User: What chemical problem does this site on the DUF309 domain-containing protein from Marinimicrobia bacterium pose for a binder?

Reply: Its largely helical surface sets a run of glutamates beside aromatic and aliphatic side chains, with basic residues beyond. A binder must complement both charges while covering the nonpolar patch. All structures and binding effects here are model predictions, with no measurement behind them.

User: Here are the sequences.

Target: MLTNEEKVNHLFEAGRRLFNSGEYFDAHEEWEEMWSEFNLPDRLFVQGLIQVTVSLYHLLTGNLKGSRNLMGRAIDKLTRRGPNGGRWNPSQRGINSTTFIEEIERCAKEINRIDNPADFNWNLVPRLQSAEKNREEEQL

Starting 76-residue minibinder: SREERRRKRLIALSERVLRELRRKLKEVSARGDKEEAEEVKRIIEKLERLYNEFKRTGDKKIKKELSAMVFEFSFD

The predicted pose of the binder on its target:
């Protein structure tokens, strides 16, 4: 029997793995369940991640306008709505959130620049990397 | 079941977004902005079609289209 915290962590990690494999619709379903069914202290951070994910899904399906709109709202949550003067913890939910947010901002600029969704450079899409994994890699 | 909960959430969110869009249509229409009113009407009509079709069929492709559109037009 899982505690609520264990259920939340399971959903977050499932969404992270799906996001990192490019399965954006499925990733958002895991994180939306987490966001909808639990009282999260960082609801706006998780909502920002969901909006990044659905923005990328819109891009895949050819809706450039919807992608731009959602990405703009996501960036606002991730850069301006955190509890420390608009910032979130650099290791929020155990991920390297600072790096991810910086890389997503570059994605947002590209989404705003291109005229055709087929022109998007998918190599710009970051992985959601573990903050602890970066430390482990430095120690090894 | 998990799928039943996801279906119920998508239905509830769709209904909320439709209510907010209908309210926006009333506001835009009241100030006489015909171009914006027409755009909002088209969004509502498409969203209503997807919503009704999803409720009727539960079709996976319709679910994805509906969900993506609902998130596009949701209000924070």
């Amino acid at each position: 029997m899982l505690t609520n915290e264990e259920k939340v962590n399971h959903l977050f990690e499932a969404g992270r793995r799906l996001f990192n494999s490019g399965e954006y619709f499925d990733a958002h379903e895991e994180w939306e369940e987490m966001w909808s069914e639990f009282n999260l202290p960082d609801r706006l951070f998780v909502q920002g991640l969901i909006q990044v994910t659905v923005s990328l899904y819109h891009l895949l399906t050819g809706n450039l306008k919807g992608s731009r709109n959602l990405m703009g709202r996501a960036i606002d949550k991730l850069t301006r709505r955190g509890p420390n003067g608009g910032r979130w913890n650099p290791s929020q939910r155990g991920i390297n959130s600072t790096t991810f947010i910086e890389e997503i901002e570059r994605c947002a600029k590209e989404i705003n620049r291109i005229d055709n969704p087929a022109d998007f450079n998918w190599n710009l899409v970051p992985r959601l990397q573990s903050a602890e994994k970066n430390r482990e890699e430095e120690q090894l | 079941s998990r799928e039943e909960r996801r279906r119920k959430r998508l239905i509830a969110l769709s209904e909320r977004v439709l209510r907010e869009l209908r309210r926006k249509l009333k506001e835009v229409s009241a100030r006489g902005d015909k171009e914006e009113a027409e755009e909002v009407k088209r969004i509502i009509e498409k969203l209503e079609r997807l919503y009704n079709e999803f409720k009727r069929t539960g079709d996976k492709k319709i679910k994805k289209e509906l969900s993506a559109m609902v998130f596009e037009f949701s209000f924070d």

Should R5D, in the binder's first helix, be considered a gain-of-binding variant?

Reply: No, predicted binding is neutral. R5 forms salt bridges with the target's E33 and E37, while aspartate makes no lasting contact. Those bridges seem dispensable, perhaps because neighboring arginines reach the same glutamates. The starting design stays.

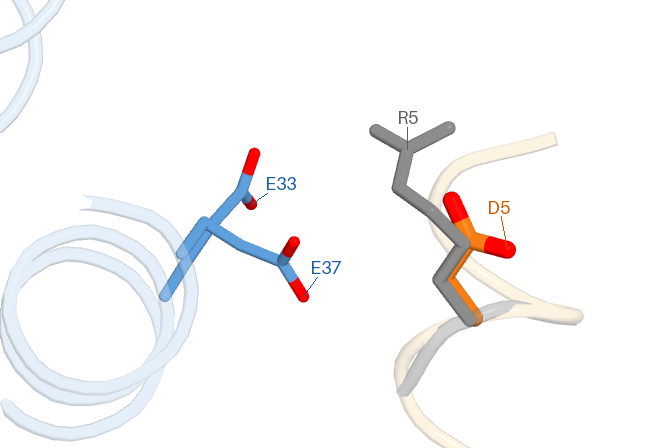
R5D near target E33 and E37, with the old side chain gray, the new one orange and target residues blue. In every panel, a dashed line is a polar contact in that particular model; the discussion ignores those that don't recur across predictions.

User: Is binding worse or better with R9F in the first helix and K64Y in the third?

Reply: Far worse, by prediction. R9 originally lies against target S36 and pairs with E37, and K64 rests on target F25. With both made aromatic, the binder cannot be placed reliably, and neither substitution can be singled out.

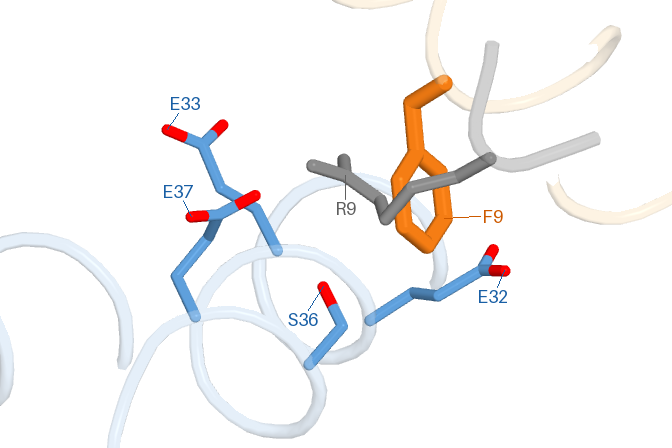
R9F with target E32, E33, S36 and E37.

User: Tag E72F, in the third helix, as better, worse or a tie.

Reply: Worse, by a large predicted margin. E72 hydrogen-bonds to target N63, sits against G66 and binds R73 through its backbone. Phenylalanine keeps the last two and reaches N69 and L70, but cannot make the N63 bond. The salt bridge from binder E39 to target K65 also goes, as does binder F71's backbone bond to R73. Extra packing apparently cannot replace the polar contacts.

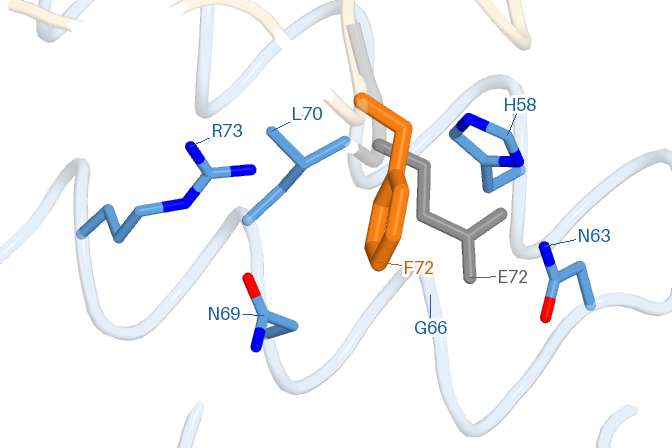
E72F with target H58, N63, G66, N69, L70 and R73.

User: Does K64E with A68F, both in the third helix, gain binding?

Reply: No, a large loss is predicted. E64 still touches target F25. A68 nestles against target Y57, with a backbone hydrogen bond to H58; phenylalanine spreads across F25, H28, V54 and Y57 but loses that bond. Binder K63 and S67 leave F25, and F71 loses its bond to R73. The ring may displace the helix, though the charge reversal could also contribute.

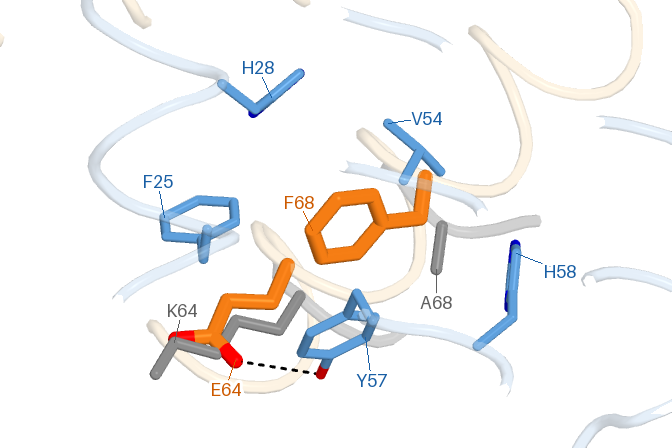
A68F and K64E with target F25, H28, V54, Y57 and H58.

User: Is R9P with E72T worse or better?

Reply: Much worse in the model, which finds no dependable binding arrangement. Proline cannot make R9's salt bridge to target E37 and tends to disrupt helices, while threonine is probably too short for E72's bond to N63. Either could be responsible.

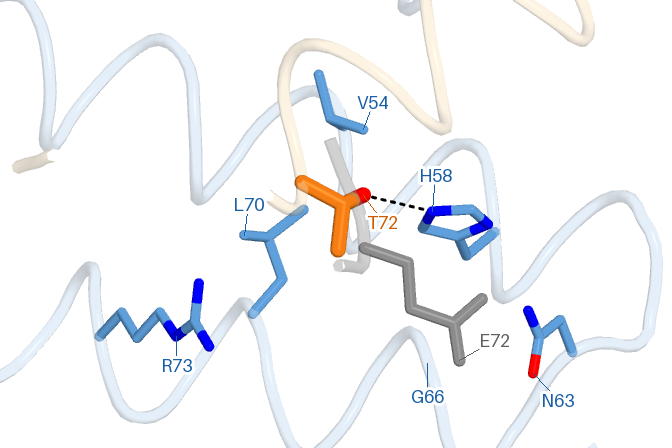
E72T with target V54, H58, N63, G66, L70 and R73.

User: How would you tag R2E, at the start of the first helix?

Reply: Worse, as predicted binding goes. R2 forms salt bridges with target E30 and E33, and glutamate puts negative charge beside both. Binder R5 also loses its bridge to E37, and R6 its bridge to E29, suggesting that repulsion unsettles neighboring pairs.

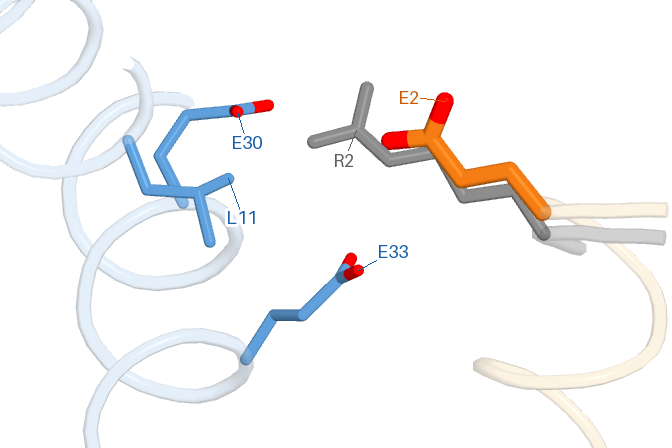
R2E with target L11, E30 and E33.

User: Should E72S count as a gain?

Reply: No, it is expected to lose heavily. Serine hydrogen-bonds to target H58 in place of glutamate's contacts with N63, G66 and R73. Binder F71 and S74 lose their backbone bonds to R73, and D76 its bond to Q51. A short polar side chain seems unable to hold this end in position.

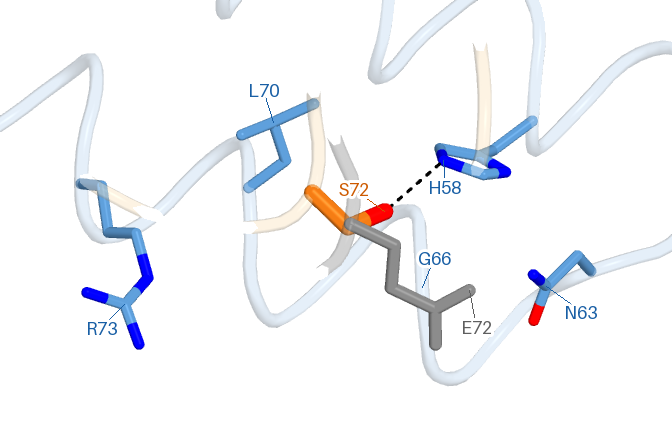
E72S with target H58, N63, G66, L70 and R73.

User: Worse or better with S74E, in the binder's tail?

Reply: Predicted to be worse. S74 binds target R73 through its backbone, whereas glutamate only grazes Q47 and R73. Binder D76 lets go of Q51 and R73, and F71 loses its R73 bond. An acid near arginine looks attractive, but here it appears to disturb the tail's fit.

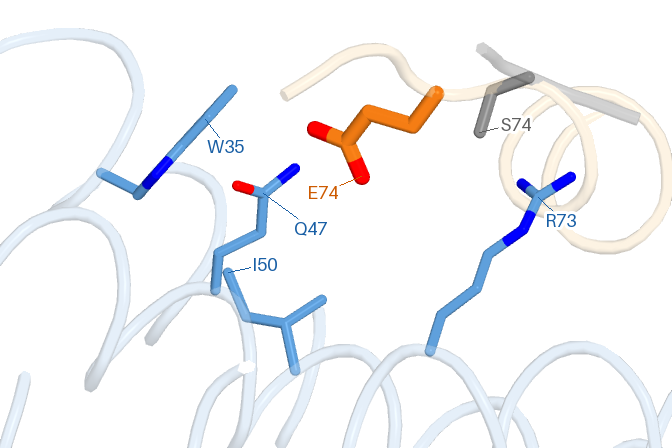
S74E with target W35, Q47, I50 and R73.

User: Better, worse or tie for F71Y with E72P, in the third helix?

Reply: Far worse, computationally. F71 originally fits against target H28, E32, I50 and V54, with E72 bonded to N63, but this candidate has no trustworthy modelled position. Tyrosine adds a hydroxyl, while proline removes a polar side chain and a backbone NH. Their effects cannot be separated here.

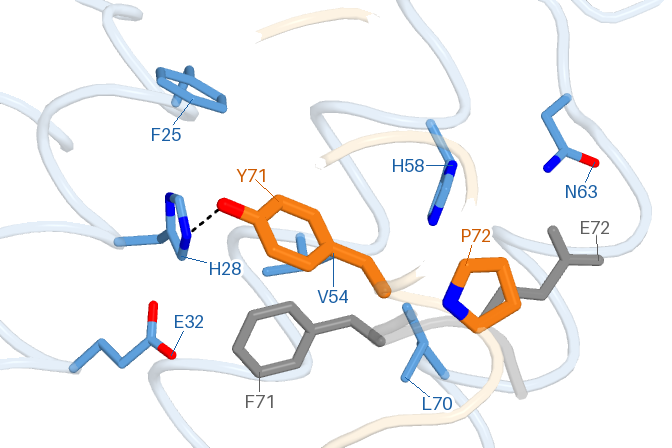
F71Y and E72P with target F25, H28, E32, V54, H58, N63 and L70.

User: Is R9P with E72F a gain-of-binding variant?

Reply: No, predicted binding falls sharply. Neither side chain can reproduce the original polar contacts with target E37 and N63, and the complex is too uncertain to inspect. E72F is very costly alone, so proline's share is unclear.

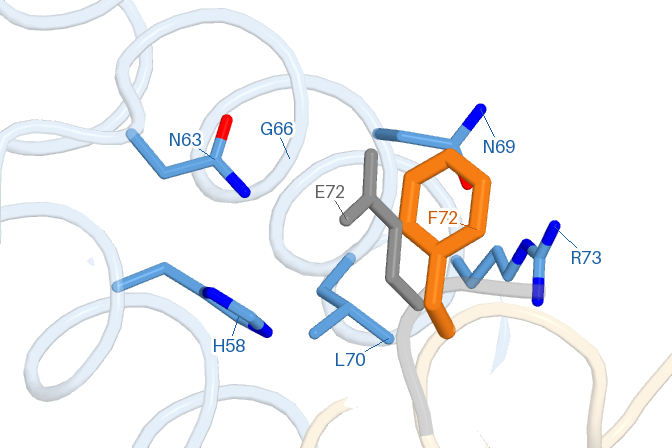
E72F with target H58, N63, G66, N69, L70 and R73.

User: Is binding worse or better with V28A, in the first helix?

Reply: Neither; the prediction is essentially unchanged, and the starting design stays. Neither valine nor alanine keeps in contact with the target. Binder F71's backbone bond to R73 disappears here too, so that loss alone probably does not explain the earlier declines.

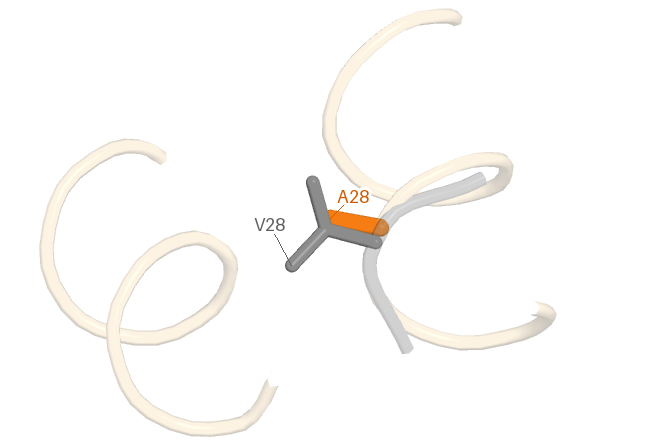
V28A, with no target residue near enough to draw.

User: Which tag fits R2E with E72D?

Reply: Worse, with a large computed drop. E2 again faces the like charges of target E30 and E33. D72 keeps the backbone bond to R73 but exchanges N63 and G66 for a hydrogen bond to H58. Binder F71 gains contact with Q51 and L70, yet R5, R6 and E39 lose salt bridges. The drop exceeds that of R2E alone, suggesting that length matters at 72 even when charge is preserved.

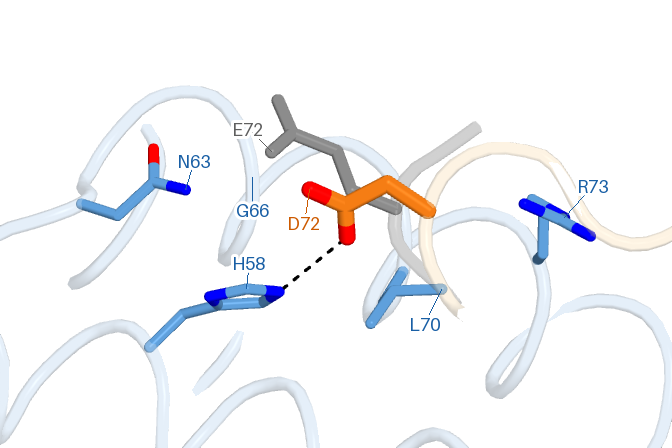
E72D with target H58, N63, G66, L70 and R73.

User: Should K63Y, in the third helix, be considered a gain?

Reply: Yes, it is predicted to gain binding. Lysine lies on target F25 and forms a salt bridge with E29. Tyrosine packs against both and hydrogen-bonds to E29, plausibly suiting this boundary between aromatic and acidic surface. Although binder R6 loses its bridge to E33 and F71 its bond to R73, this becomes the best design so far.

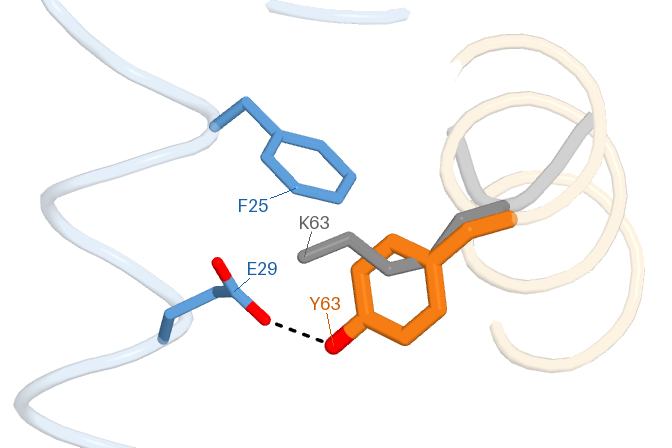
K63Y with target F25 and E29.

User: On that background, are S67T and F71Y together worse or better?

Reply: Better, the model predicts. Threonine keeps serine's contact with target F25. Y71 retains the ring's packing on H28, I50 and V54, adds L70, hydrogen-bonds to E32 where phenylalanine only touched it, and restores the backbone bond to R73. Binder Y63 stops packing on E29, but R5 settles against E37, and R9 gains a bridge to E33 and contact with S36.

The hydroxyl offers a plausible explanation, though credit belongs to the pair. The earlier F71Y candidate's decline now points toward E72P. Both substitutions join K63Y in the best design so far.

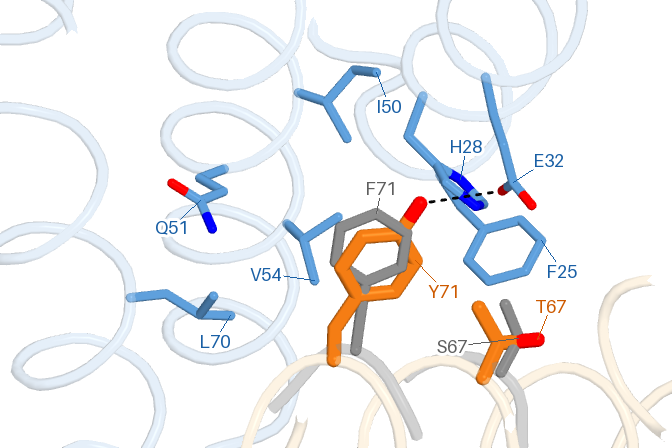
F71Y and S67T with target F25, H28, E32, I50, Q51, V54 and L70.

User: Tag R9Q with the tail substitution F75D, against that design.

Reply: Worse in the prediction. R9 here bridges to target E32, E33 and E37 and hydrogen-bonds to S36; glutamine manages only hydrogen bonds to S36 and E37. Position 75 just brushes R73 either way. Binder R6 regains E33, but R2 stops packing on it and S74 loses a hydrogen bond to R73. Losing the positive charge is a likely cause, though F75D may contribute. Neither is kept.

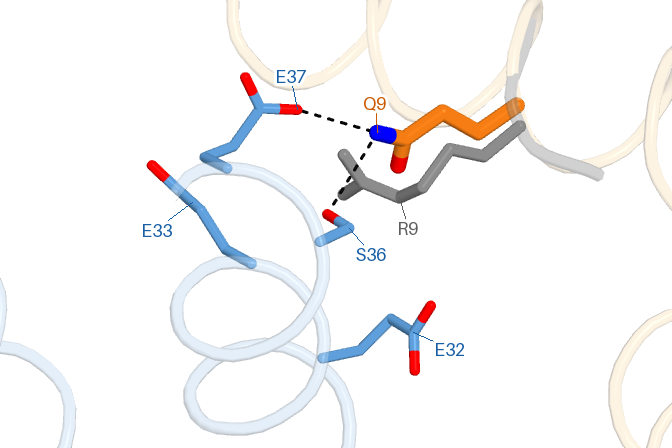
R9Q with target E32, E33, S36 and E37.

User: Is A68L with E72Q a gain?

Reply: No, computed binding is about level, so neither is carried forward. Leucine keeps alanine's contacts with target Y57 and H58 and adds packing on H58. Glutamine preserves glutamate's contacts with N63, G66 and R73. That suggests reach and hydrogen bonding matter more than charge at 72.

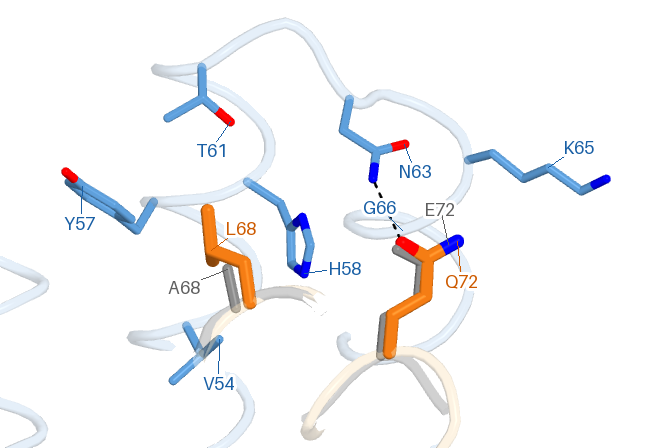
E72Q and A68L with target V54, Y57, H58, T61, N63, K65 and G66.

User: Which design is best overall?

Reply: The one carrying K63Y, S67T and F71Y, which has a confidently modelled interface and better predicted binding than the start.

Its sequence: SREERRRKRLIALSERVLRELRRKLKEVSARGDKEEAEEVKRIIEKLERLYNEFKRTGDKKIYKELTAMVYEFSFD

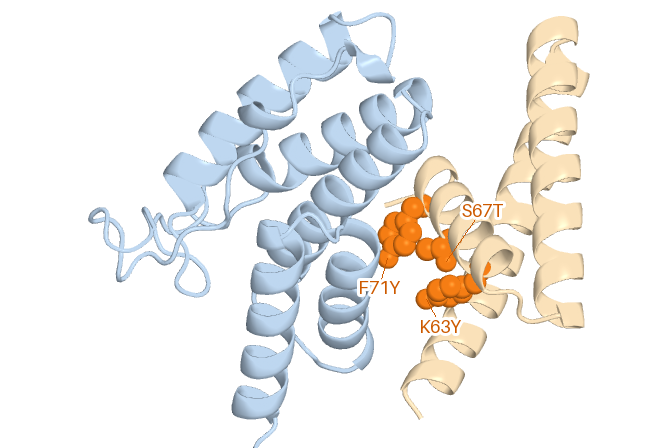
The final complex, with the target pale blue, the binder pale orange and side chains that differ from the start as orange spheres.

User: What does this target want from a binder?

Reply: The predictions favor positive charge on the first helix facing the target's glutamates, particularly arginine at 2 and probably at 9; position 5 is more forgiving. On the third helix, they favor tyrosine at 63 beside target F25 and E29, and T67 together with Y71, whose ring covers a nonpolar patch while its hydroxyl reaches E32. Position 72 appears to need glutamate's or glutamine's reach to N63, and alanine or leucine fits at 68. In the tail, S74 and D76 hold target R73, with D76 also engaging Q51 and K77.

They disfavor glutamate at 2 or 74 and short or aromatic side chains at 72. Helix prolines and phenylalanine at 68 also look risky, though they appear only alongside other substitutions.